# Side-chain substitutions in a minibinder against a SocA family antitoxin

A hydrophobic patch bordered by charged and polar groups poses a double problem: a binder must cover the nonpolar surface while leaving the groups around it paired or solvated. Here a 64-residue minibinder meets such a site on the SocA family antitoxin of a type VI toxin-antitoxin system from Sphingomonadaceae. Every structure and binding outcome is computed, and none is measured.

Target sequence: MSYDARAVANCIIDLSLEYDQQLTHLSLQKILYFVHGKYLIVSGFPLVGGHFEAWQYGPVHPLIFSSFKKTRGRPITEKAKRTDLLSGEEREIEPIEDKNIRLFIRVNSAHFLKLSAGRLVDLSHAKGSPWDILTKRDSNSRVFGDRITNEIIKKYFNRHIVPIRDQPSCGEPIDEQPPSRD

Starting binder: QSREAEILLAFIASMLAEAEAAEDDDMIDQVIELAEEVIEEGELSEEIARKIRELIRKYRRRRR

In silico complex, binder last:
């Protein structure tokens, strides 16, 4: 029903390379979340397997974080792979076979690839969105790390609308780190 | 299969409606190009392909 997050991410990476668009790990995470959320509200079914978490710069998929954290804000030039636990060998991630699913990922990603990292973060932080609801504690404080469930995405994803601004609220971040688990 | 094709149709319709509401003519043009790619590359029934073509025609006419 859902797909390996790395297989979906690899579709987005392929498109970025085809368009000669630089794509950072941070931007990939936001685009992956938005593609997943749009698929969920249009179809009622999850696209991306695993889960997203609400971090400081928006939603993050932990498996994708592990796959790309070494890029540290540099553009991604290689697709995700898996490591065989027993042999230590790297293996390719099986591509998504359904042509219409690949097209959905492609056409959704094309729009978001044109946005800067800061614009993607602003969109992910939209008031009333899953991120906003899950992180807010009071008027001036936030706590990060909670899971963003598909149920919450279904209910609040339509809130990802923000006015275009001259400057993104968080600047143009290039990297992010896991929140403290205190 | 047919579900995935209906999802593509619904997504294209959603994007066109959003772009129209925002009066974003460049986005309308971009979505039309994406919709044409879906018709060429997708595994669509004739009914779904026809509906996508109708959307393209409607929004291309309004755009101009």

The binder's first helix sets Ile7, Leu8 and Phe11 around target Phe104, while its second helix and the following loop add further contacts. Each step alters the template, the best design so far.

## Alanine 5 to glutamate

For this first-helix substitution, predicted binding is lower. Ala5 only grazes target Asn100, and the variant cannot be placed reliably, so the contacts leave the loss unexplained.

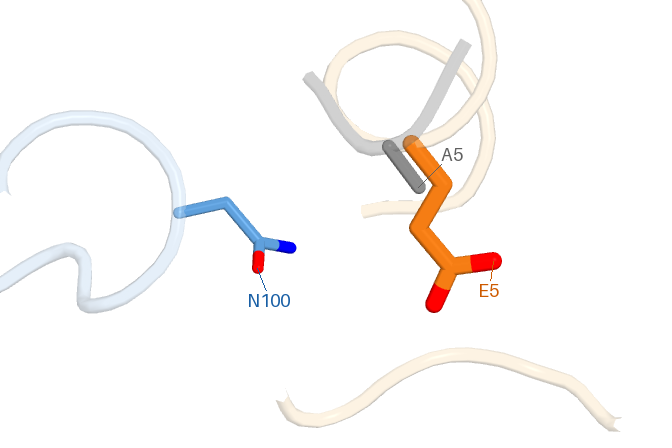
Alanine 5 to glutamate beside target Asn100, with the old side chain gray, the new one orange and target residues blue. The close-ups each come from a single predicted structure, whose polar contacts are dashed; the text follows the consensus of the predictions, so the two can differ.

## Glutamate 43 to arginine

This loop variant is predicted to show weaker binding than the template. Glu43 rests against target Lys99 and hydrogen-bonds through its backbone to Asn100. No dependable pose emerges for arginine, whose positive charge may be unwelcome beside the lysine.

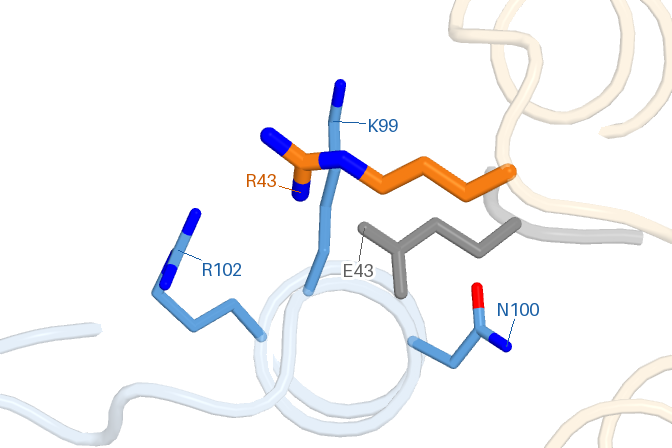
Glutamate 43 to arginine, overlaid on the earlier pose, with target Lys99, Asn100 and Arg102.

## Leucine 44 to proline

Proline in the loop leaves the design a much weaker binder in prediction. Leu44 makes only marginal contact with target Asn100, and the variant's placement is uncertain. Proline restricts the backbone and might distort the neighbouring hydrogen bond from binder Glu43.

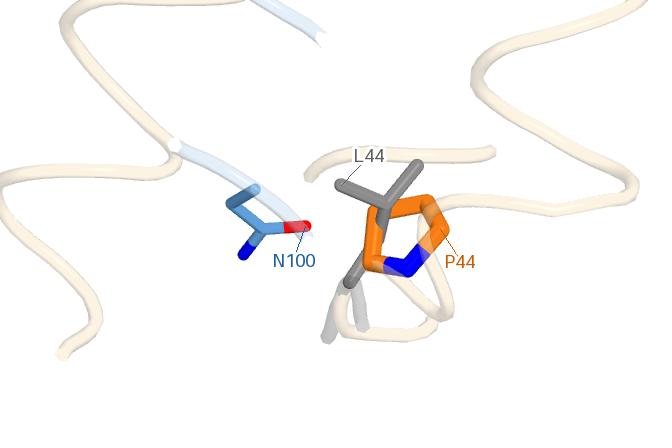
Leucine 44 to proline, overlaid on the earlier pose, with target Asn100.

## Arginine 3 to glutamate

With glutamate early in the first helix, modelled binding is lower. Arg3 lies against target Phe45, whereas the variant has no well-defined pose. A long cationic side chain plausibly suits the aromatic ring better than a carboxylate does.

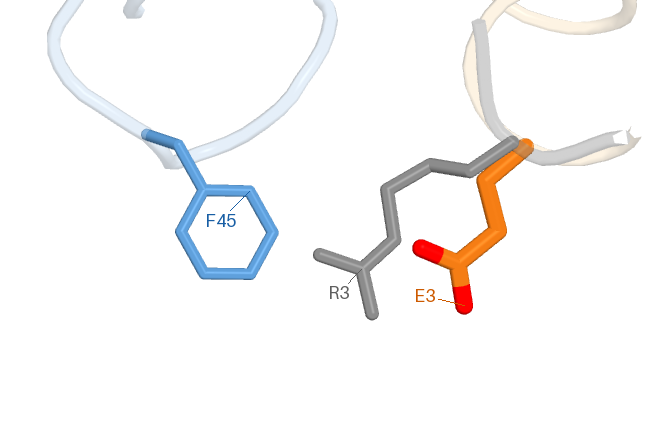
Arginine 3 to glutamate beside target Phe45.

## Leucine 8 to isoleucine

The isoleucine variant is expected to show weaker binding than the template, which remains the starting design. Leu8 nestles among target Asn100, Leu103 and Phe104. Branching nearer the backbone may spoil that fit, although the variant's own contacts cannot be assigned.

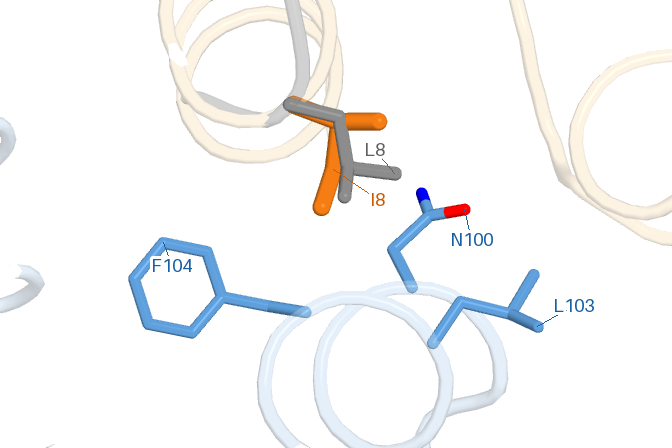
Leucine 8 to isoleucine among target Asn100, Leu103 and Phe104.

## Methionine 15 to glutamine

This first-helix substitution makes the design a much stronger predicted binder, and it becomes the template. Met15 scarcely reaches target His111, whereas Gln15 hydrogen-bonds to target Lys38. An amide probably serves this polar border better than an underused hydrophobic group.

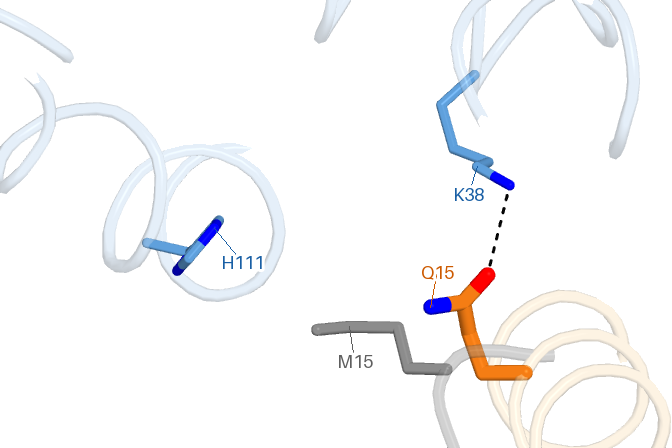
Methionine 15 to glutamine with target Lys38 and His111.

## Phenylalanine 11 to leucine

For leucine here, computed binding is much higher, and the substitution is carried forward. Both side chains contact target Lys38, Phe104, Val107 and Asn108, but their surroundings differ. Binder Gln15 shifts its hydrogen bond from target Lys38 to the backbone of target Val107, binder Ser14 bonds to that lysine, and binder Glu4 meets target Asn100. The smaller side chain may let the helix seat more favorably.

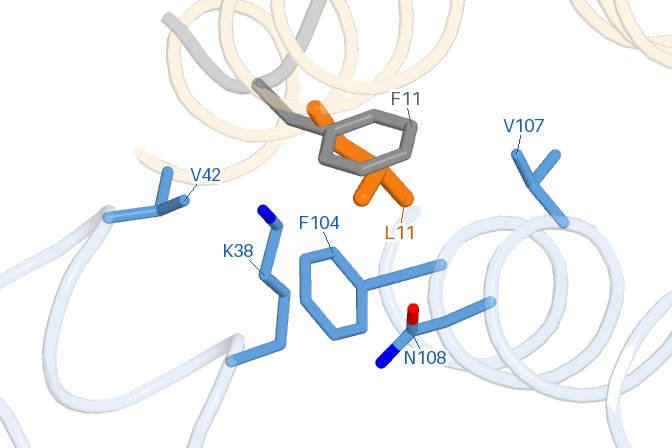
Phenylalanine 11 to leucine among target Lys38, Val42, Phe104, Val107 and Asn108.

## Glutamate 43 to aspartate

The aspartate variant is predicted to bind on par with the template and is not retained. The shorter loop residue keeps both the packing against target Lys99 and the backbone bond to Asn100. Together with the arginine result, this suggests that charge matters more than reach.

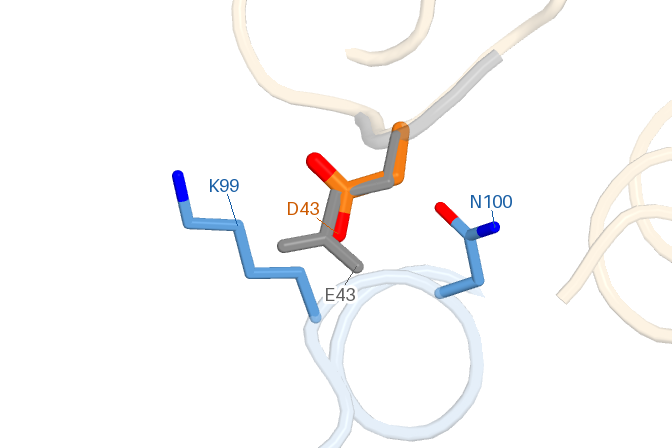
Glutamate 43 to aspartate beside target Lys99 and Asn100.

## Glutamate 4 to arginine

Reversing this first-helix charge leaves a much weaker binder in prediction. Glu4 contacts target Asn100 and Ile101 but lies near the like charge of Asp98. Arg4 forms a salt bridge with that aspartate, yet loses the packing, and the binder adopts another pose. The new ion pair apparently cannot compensate for the rearrangement.

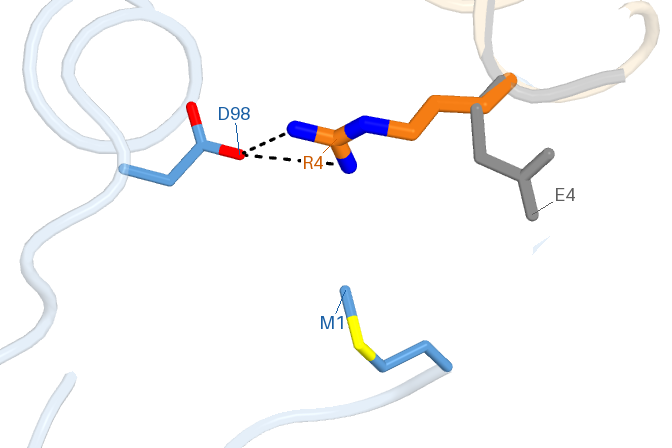
Glutamate 4 to arginine with target Met1 and Asp98, the old binder overlaid on the new pose.

## Glutamate 4 to asparagine

For asparagine, predicted binding is steady, and the template stands. Asn4 replaces the like-charge approach to target Asp98 with a hydrogen bond and still contacts Ile101. The packing against target Asn100 disappears, as does the bond from binder Gln15 to target Val107, so gains and losses may cancel.

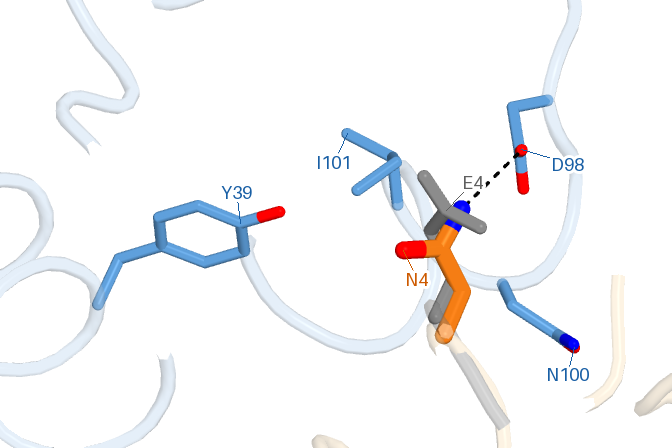
Glutamate 4 to asparagine with target Tyr39, Asp98, Asn100 and Ile101.

## Leucine 11 to isoleucine

This variant is expected to show weaker binding than the template. Ile11 preserves the contacts with target Lys38, Phe104 and Asn108 but loses Val107. Because the two side chains are isomers, the preference probably reflects shape.

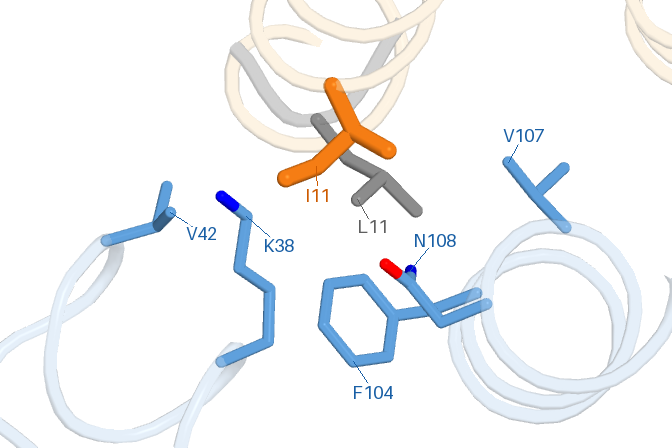
Leucine 11 to isoleucine among target Lys38, Val42, Phe104, Val107 and Asn108.

## Valine 31 to threonine

Threonine in the second helix yields a stronger predicted binder and enters the template. Neither residue touches the target consistently, and binder Glu4 loses its packing against target Asn100. The contacts do not explain this gain.

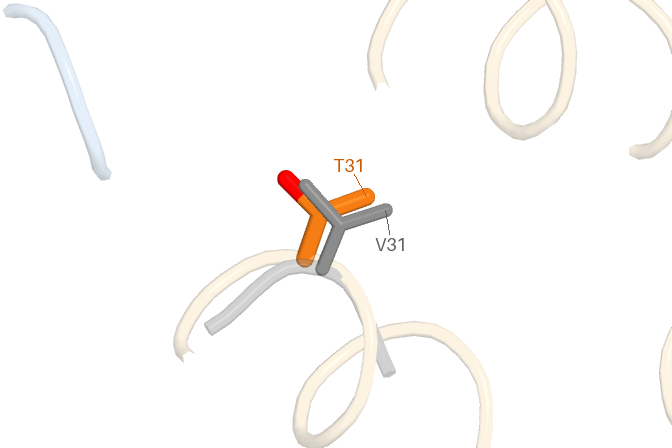
Valine 31 to threonine, with no target residue near enough to draw.

## Glutamine 30 to leucine

For this second-helix substitution, modelled binding is about unchanged, and glutamine stays. Gln30 lies against target Ala110, His111 and Lys114, while leucine gives up the lysine. Added hydrophobicity seems to bring no net benefit here.

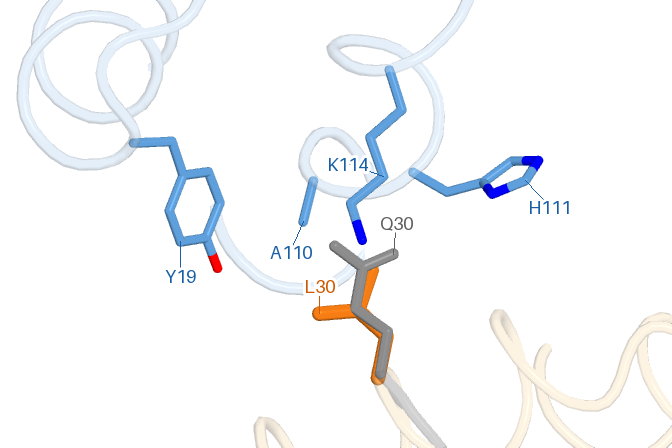
Glutamine 30 to leucine with target Tyr19, Ala110, His111 and Lys114.

## Isoleucine 7 to phenylalanine

The aromatic variant is expected to match the template in binding and is not adopted. Ile7 contacts target Tyr39, Ser43 and Phe104, and the ring adds Val42. This surface appears to accept extra bulk without rewarding it.

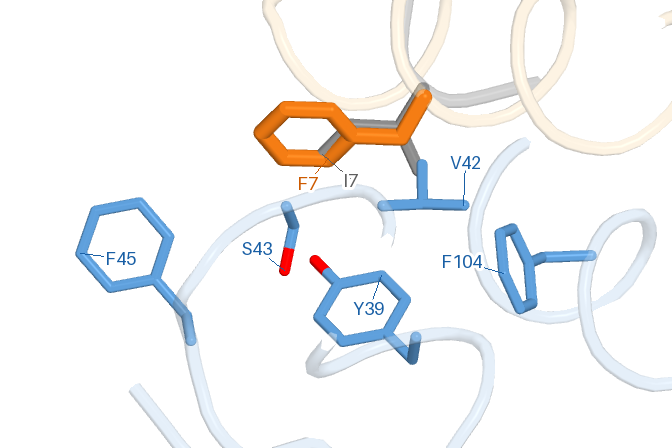
Isoleucine 7 to phenylalanine among target Tyr39, Val42, Ser43, Phe45 and Phe104.

## Glutamate 37 to leucine

This second-helix substitution leaves an equally good binder in prediction, so the template is kept. Glu37 forms a salt bridge with target Arg106, whereas leucine rests against that arginine and Leu103. Nonpolar contact may roughly replace the ion pair.

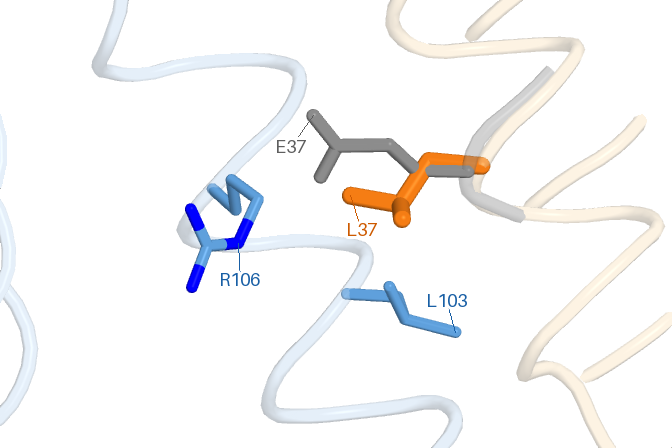
Glutamate 37 to leucine beside target Leu103 and Arg106.

## The resulting design and the preferences of the site

The best design combines methionine 15 to glutamine, phenylalanine 11 to leucine and valine 31 to threonine. It has a confidently modelled interface and is predicted to bind much more strongly than the starting design.

Final binder: QSREAEILLALIASQLAEAEAAEDDDMIDQTIELAEEVIEEGELSEEIARKIRELIRKYRRRRR

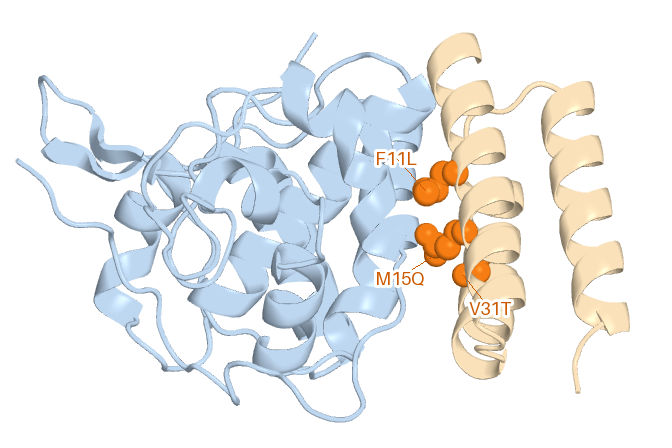
The final complex, with the target pale blue, the binder pale orange and the substituted side chains as orange spheres.

The predictions favor a hydrophobic first-helix face over target Phe104, with leucine at binder positions 8 and 11 and isoleucine or phenylalanine at 7. Beside it they favor polar partners: binder Gln15 bonds to target Asn108 and the Val107 backbone, while binder Ser14 and Glu18 engage target Lys38. Arginine is preferred at binder position 3, an acidic residue at 43 and, for unclear reasons, threonine at 31. Positions 30 and 37 tolerate leucine, and position 4 accepts glutamate or asparagine.

The same predictions argue against isoleucine at binder positions 8 and 11, phenylalanine at 11, glutamate at 3 and 5, and arginine at 43, and strongly against arginine at 4 and proline at 44.